The target is the mRNA interferase RelE from Acetobacter.

Target sequence: MTSKNEYGIEFSVSAKKEWDKLSGDIKKQFKKKLEKLRFDPYAAPRLRGDLHGLFKVKLRSSGFRMIYQVIDDEIVILILGVGKRNNDDIYTSMKTRI

Starting nanobody, numbered sequentially along the chain: QVQLQESGGGLVQPGGSLRLSCAASGLTVEEYSTGWFRQAPGKEREFVAMIPGIIGSPDYADSVKGRFTISRDNGKNTVYLQMDSLKPEDTAVYYCAAGRSVRRRQRPASDYDSWGQGTQVTVSS

In silico complex, binder last:
Amino acid sequence: MTSKNEYGIEFSVSAKKEWDKLSGDIKKQFKKKLEKLRFDPYAAPRLRGDLHGLFKVKLRSSGFRMIYQVIDDEIVILILGVGKRNNDDIYTSMKTRI
Amino acid sequence: QVQLQESGGGLVQPGGSLRLSCAASGLTVEEYSTGWFRQAPGKEREFVAMIPGIIGSPDYADSVKGRFTISRDNGKNTVYLQMDSLKPEDTAVYYCAAGRSVRRRQRPASDYDSWGQGTQVTVSS
């Protein structure tokens, strides 16, 4: 069994604004995922291409996505964006944030 | 408008306990980070404890670890600081602060956007 450091959760300004617009149900589902990921932040699928090095959390039934970066030096998961996958809008906007 | 109101300060003997409360309006303590800072006369305001919004474990200054416990009641929109084994050097005005984490750790006072007016804690025989 590997014990890992607990990572802090931080939101960029843009990501926090997007989070604030989410319904309570969607927030609850993401919180459940983050509870596991803050002890194993590399477990989530990684993005490819221009967003290589970033991670994705998907809510299967709702189509919502959360994109984050791991900052090991600060022991932090930095949430860069959250939103619904509509015509790749979340991925397009993410490029302007990194 | 965000407002933070501290209460629960007072005079207590060394070794005693107090519980400070920070009641918030205009933001939710479940979603925002809340911290406690303190300032003794003639000294700079210093970090005491914080509890992250959304998710995460509390963080404490080394000088209070094991003696102070921060907690949150989402239903009352209130954050508490339980202070046990109090010492004269804990004497200060205690301030509640709330902020949104942008990056990095939430210890510097500059990471907090809203502040209460403070409550006096005096530890004296």

All structures and binding effects described here were computed, and none was measured.

## Trial 1

The prediction for G56K was weaker binding. Binder G56 had grazed the target's E6 and R38, but the variant had no reliable pose. A long, positive side chain may have been unwelcome near R38. The starting design remained the template.

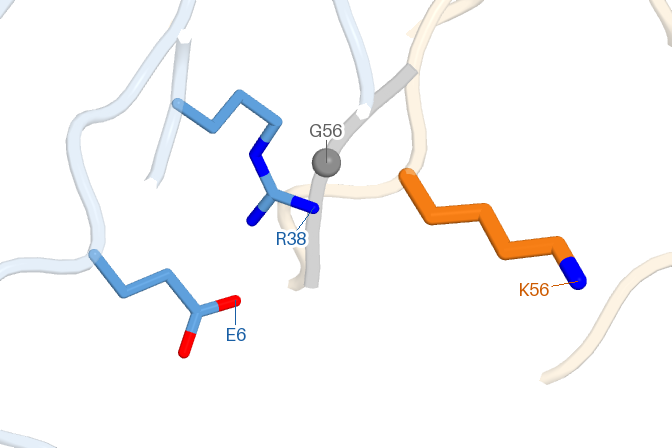
G56K near E6 and R38, with the old side chain gray, the new one orange and target residues blue. Here and below, any dashes link polar atoms that lie close in one sampled model; the discussion ignores those that don't recur across predictions.

## Trial 2

For predicted binding, E31Y was harmful. In CDR1, E31 had hydrogen-bonded to the target's W19 and formed salt bridges with K27 and K31. The variant could not be placed confidently, perhaps because tyrosine lacks the charge to pair with those lysines.

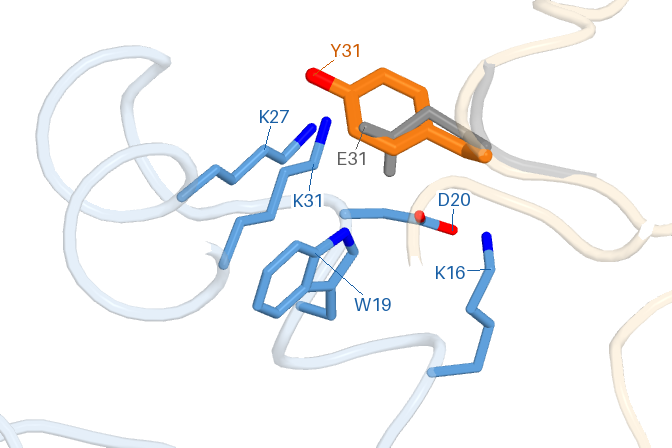
E31Y laid onto the earlier pose, with target K16, W19, D20, K27 and K31.

## Trial 3

With S57D/S101L, the binder was predicted to bind less tightly. S57 had hydrogen-bonded to target E6, while S101 had only brushed target F11. No dependable pose emerged, and neither change could be blamed individually.

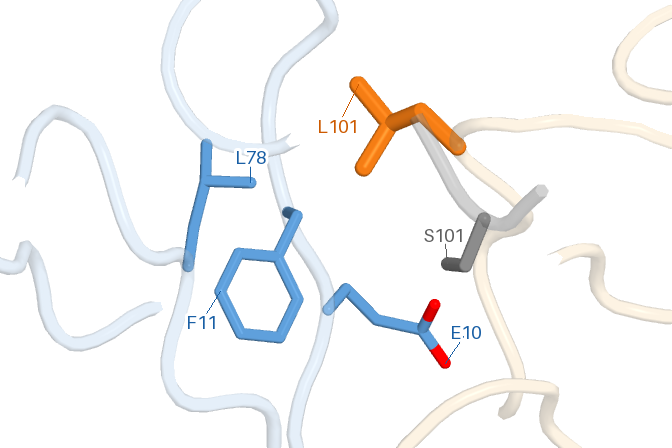
S101L with target E10, F11 and L78.

## Trial 4

The computed verdict on S57A/R103F was a loss of affinity, with the pose uncertain. Alanine removed the hydroxyl available to target E6. R103 had bonded to target E10 through its backbone, which phenylalanine could in principle also do. The changes' separate effects were unresolved.

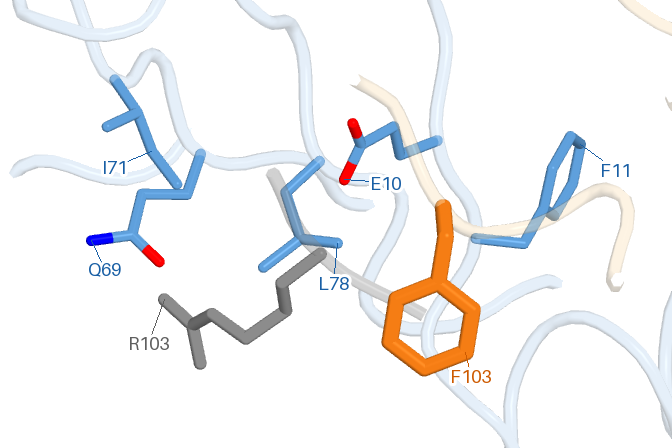
R103F laid onto the earlier pose, with target E10, F11, Q69, I71 and L78.

## Trial 5

For modelled binding, I54F/S101T was detrimental. In CDR2, I54 had nestled against the target's F11, K16, W19 and K31. A phenyl ring may have been too bulky there, but the variant had no clear pose and S101 had also changed.

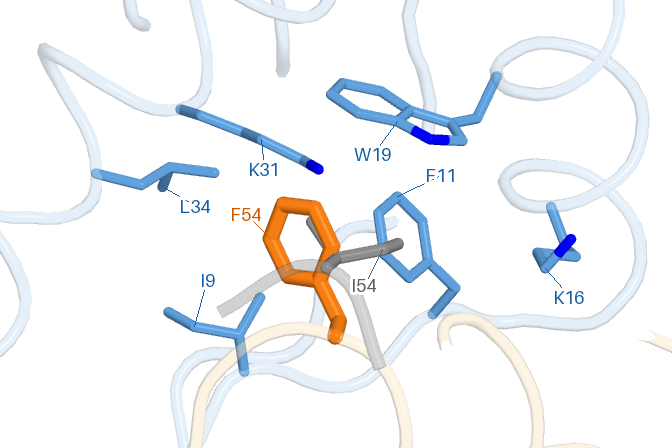
I54F among target I9, F11, K16, W19, K31 and L34.

## Trial 6

With V102T, the binder was expected to bind about as tightly. Valine had lightly touched target E10 and F11, whereas threonine lay against I9 and hydrogen-bonded to its backbone. The new bond perhaps only repaid the cost of taking a hydroxyl out of water. The template kept valine.

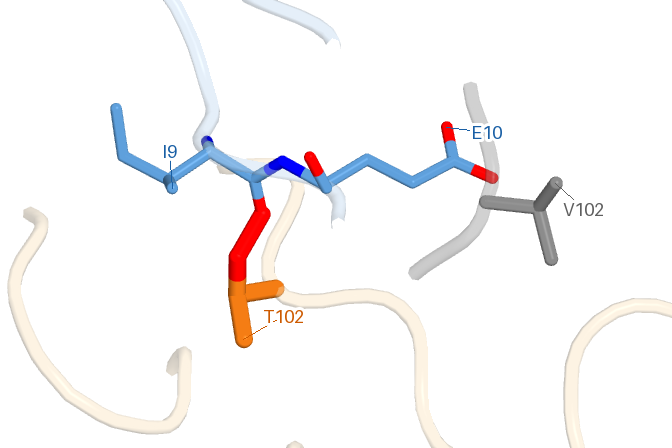
V102T with target I9 and E10, the old binder laid onto the new pose.

## Trial 7

The prediction for R100D was stronger binding. In CDR3, arginine had skimmed the target's K16, and aspartate made no persistent contact. Reversing the charge near a lysine plausibly relieved repulsion. This variant became the template.

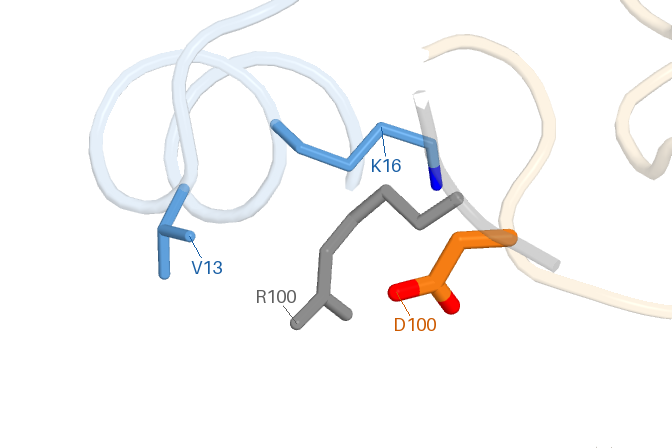
R100D near target V13 and K16.

## Trial 8

For predicted binding, E31D/P52N was very harmful, and no trustworthy pose resulted. Aspartate shortened the side chain that had reached target W19, K27 and K31, while P52 had made no lasting contact. Either change could have been responsible.

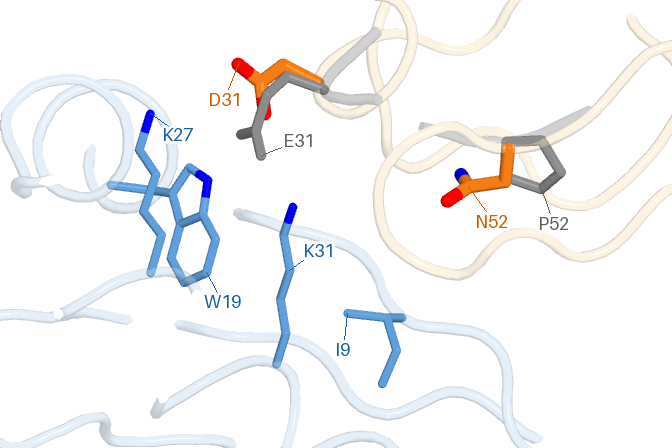
E31D/P52N laid onto the earlier pose, with target I9, W19, K27 and K31.

## Trial 9

With I55L, the binder was predicted to bind less tightly. I55 had rested against the target's I9, L34, E35 and R38, and the variant's placement was uncertain. Leucine is similarly hydrophobic but branches farther from the backbone, so shape may have mattered.

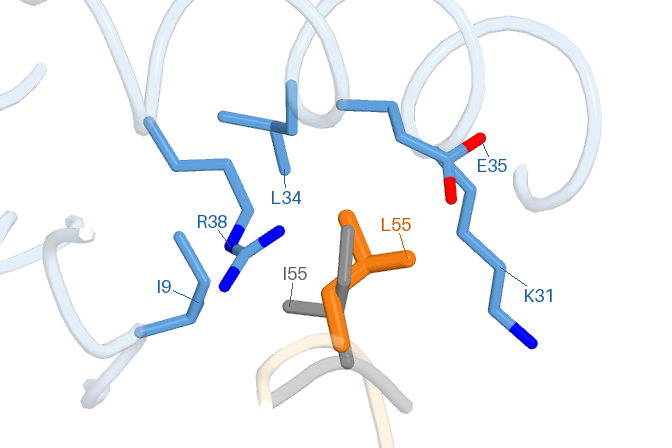
I55L with target I9, K31, L34, E35 and R38.

## Trial 10

The computed verdict on E31D/G99S was a large gain in affinity. D31 kept the hydrogen bond to target W19 and the salt bridge to K27. It lost the bridge to K31 and sat near the like-charged D20, but added a backbone hydrogen bond to K16. Binder R104 also gained packing against target V76.

Position 99 made no sustained contact before or after, although serine might have steadied CDR3. Neither change could be credited alone, and both entered the template.

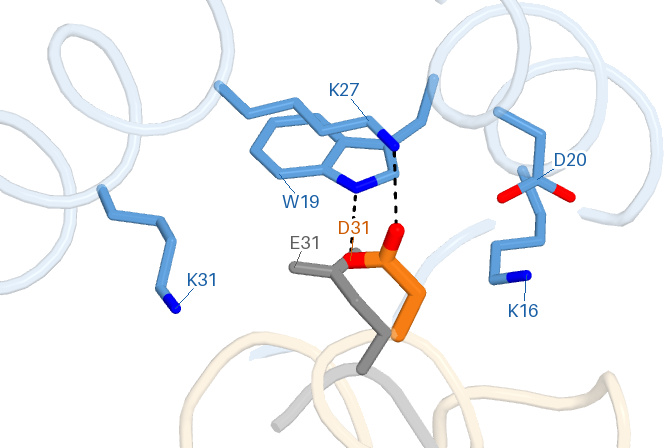
E31D with target K16, W19, D20, K27 and K31.

## Trial 11

For modelled binding, G53P/S57D was severely damaging, leaving no credible pose. G53 had no regular target contact, but proline could have distorted CDR2 beside I54 and I55. The simultaneous replacement of S57, the partner of target E6, left the cause open.

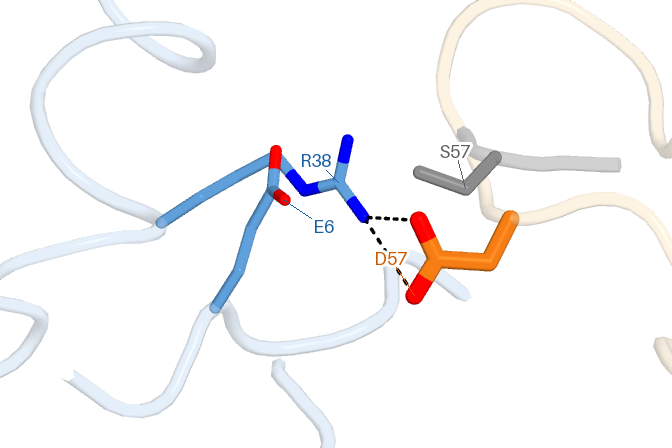
S57D near target E6 and R38.

## Trial 12

With P52N alone, the binder was expected to bind far less tightly, and its pose was unresolved. P52 had no stable target contact, so lost contacts offered no explanation. Proline may have helped shape CDR2 in this template, and its removal might also have accounted for trial 8.

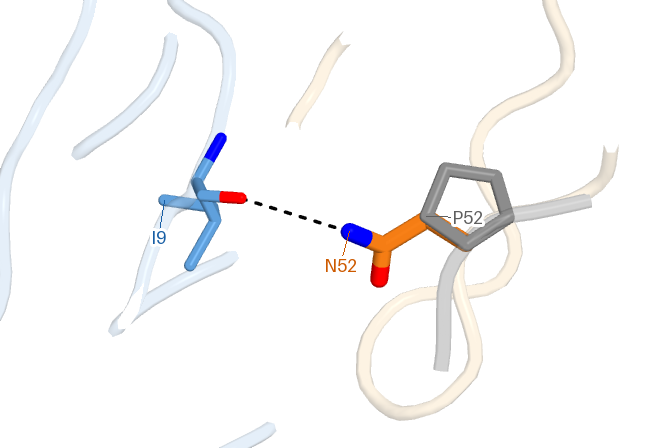
P52N near target I9.

## Trial 13

The prediction for V29F/I55L was weaker binding. Neither residue at position 29 engaged the target consistently. L55 kept contact with target L34 and E35 but lost I9 and R38, and binder S57 lost its bond to E6. R104 gained packing and a salt bridge with target E10, apparently too little to compensate.

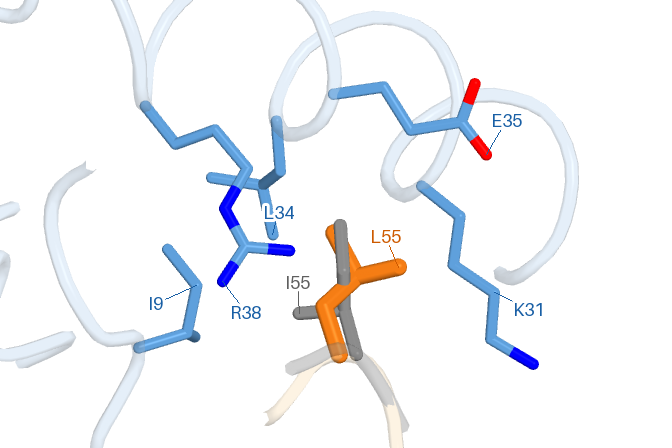
I55L beside target I9, K31, L34, E35 and R38.

## Trial 14

For predicted binding, I55L/S57D was inconsequential. L55 touched target I9, L34 and E35 but not R38. D57 exchanged the hydrogen bond to E6 for a salt bridge with R38, while lying close to E6's negative charge. Binder D100 gained a backbone hydrogen bond to target K16, and R104 a salt bridge with E10. Gains and losses seemingly balanced, and the template stood.

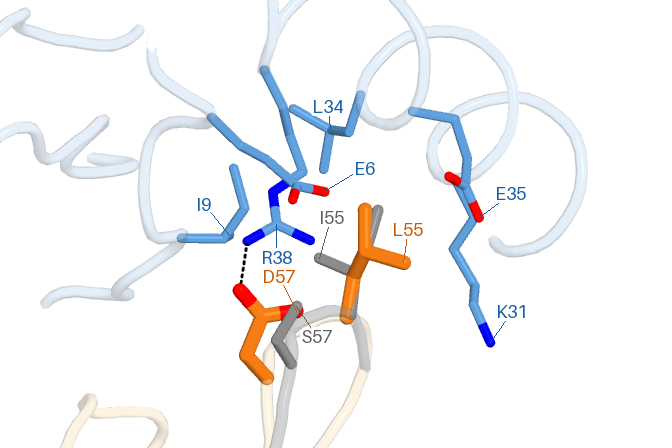
I55L/S57D with target E6, I9, K31, L34, E35 and R38.

## Trial 15

With P52N/S57D, the binder was predicted to bind more tightly. N52 just reached target I9, and D57 traded the bond to E6 for a salt bridge with R38. In CDR3, R103 gained a hydrogen bond to the backbone of target F11, and R104 packed against E10. Binder I55 withdrew from L34, E35 and R38, retaining I9.

Because P52N alone had fared very poorly, the changes probably depended on each other, perhaps through a reshaped CDR2 that suited the new salt bridge. Both were carried into the template.

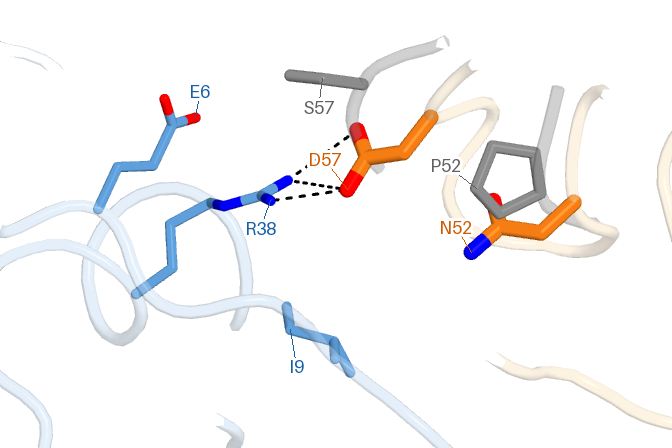
P52N/S57D with target E6, I9 and R38.

## Trial 16

The computed verdict on I55L/P58T was a loss of affinity. Where isoleucine had touched only target I9, leucine also reached K31, L34, E35 and R38, while binder I54 shifted from K16 to K31. Position 58 had no steady contact either way. D57 gained a hydrogen bond to the backbone of target I9, and D100 a backbone bond to K16. These mostly added contacts did not explain the decline.

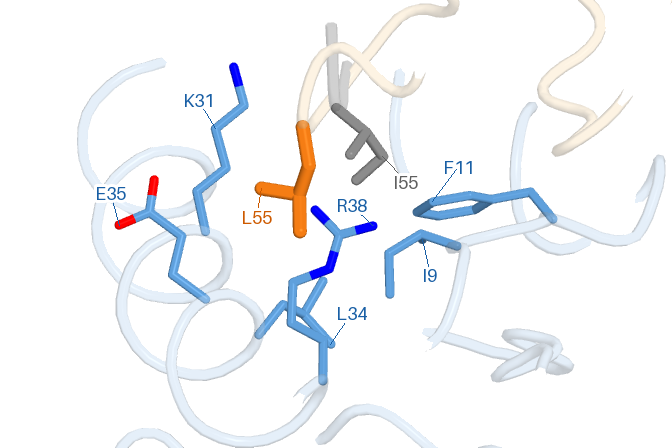
I55L among target I9, F11, K31, L34, E35 and R38.

## Trial 17

For modelled binding, I55L/A109P was very harmful. L55 again spread from target I9 to K31, L34, E35 and R38, and I54 again traded K16 for K31. Binder D31 packed against K27, but D57 moved near the like-charged E6. Position 109 made no lasting contact as either residue, though proline might have strained CDR3. The loss could not be assigned to either change.

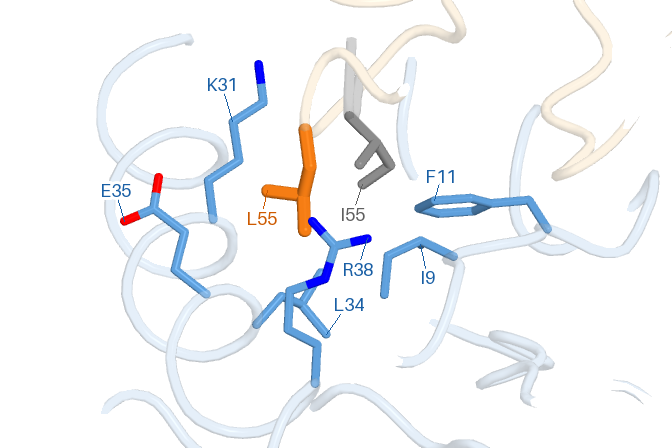
I55L surrounded by target I9, F11, K31, L34, E35 and R38.

## The resulting design

The best design came from trial 15 and carried E31D/P52N/S57D/G99S/R100D. It had a confidently modelled interface and was predicted to bind far better than the starting nanobody.

Final sequence: QVQLQESGGGLVQPGGSLRLSCAASGLTVEDYSTGWFRQAPGKEREFVAMINGIIGDPDYADSVKGRFTISRDNGKNTVYLQMDSLKPEDTAVYYCAASDSVRRRQRPASDYDSWGQGTQVTVSS

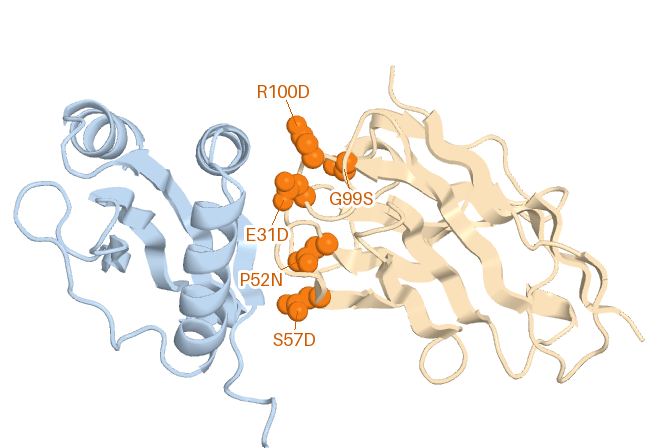
The final complex, with the target pale blue, the binder pale orange and changed side chains as orange spheres.

## What the target wants

The predictions favored acidic side chains facing the target's basic residues. Binder E30 paired with K31, D31 with K27 while hydrogen-bonding to W19, and D57 with R38, although D57 was part of a gain only alongside N52. Aspartate was preferred to arginine at position 100, near target K16, and S99 accompanied D31 in the largest improvement.

Hydrophobic packing came from binder I54, against target F11, K16 and W19, and from I55, against I9. CDR3 held the target strand from G8 to F11: V102 packed against F11 and K16 and bonded backbone to backbone with F11, while R103 and R104 lay against E10 and made hydrogen bonds involving backbone atoms. Threonine was tolerated at position 102.

The predictions argued against tyrosine at binder position 31, lysine at 56 and N52 without D57. Leucine at 55 never featured in an improvement, even when it touched more of the target. Phenylalanine at 29, 54 or 103, proline at 53 or 109, threonine at 58, alanine at 57 and substitutions at 101 appeared only in unfavorable pairs, making them weaker warnings.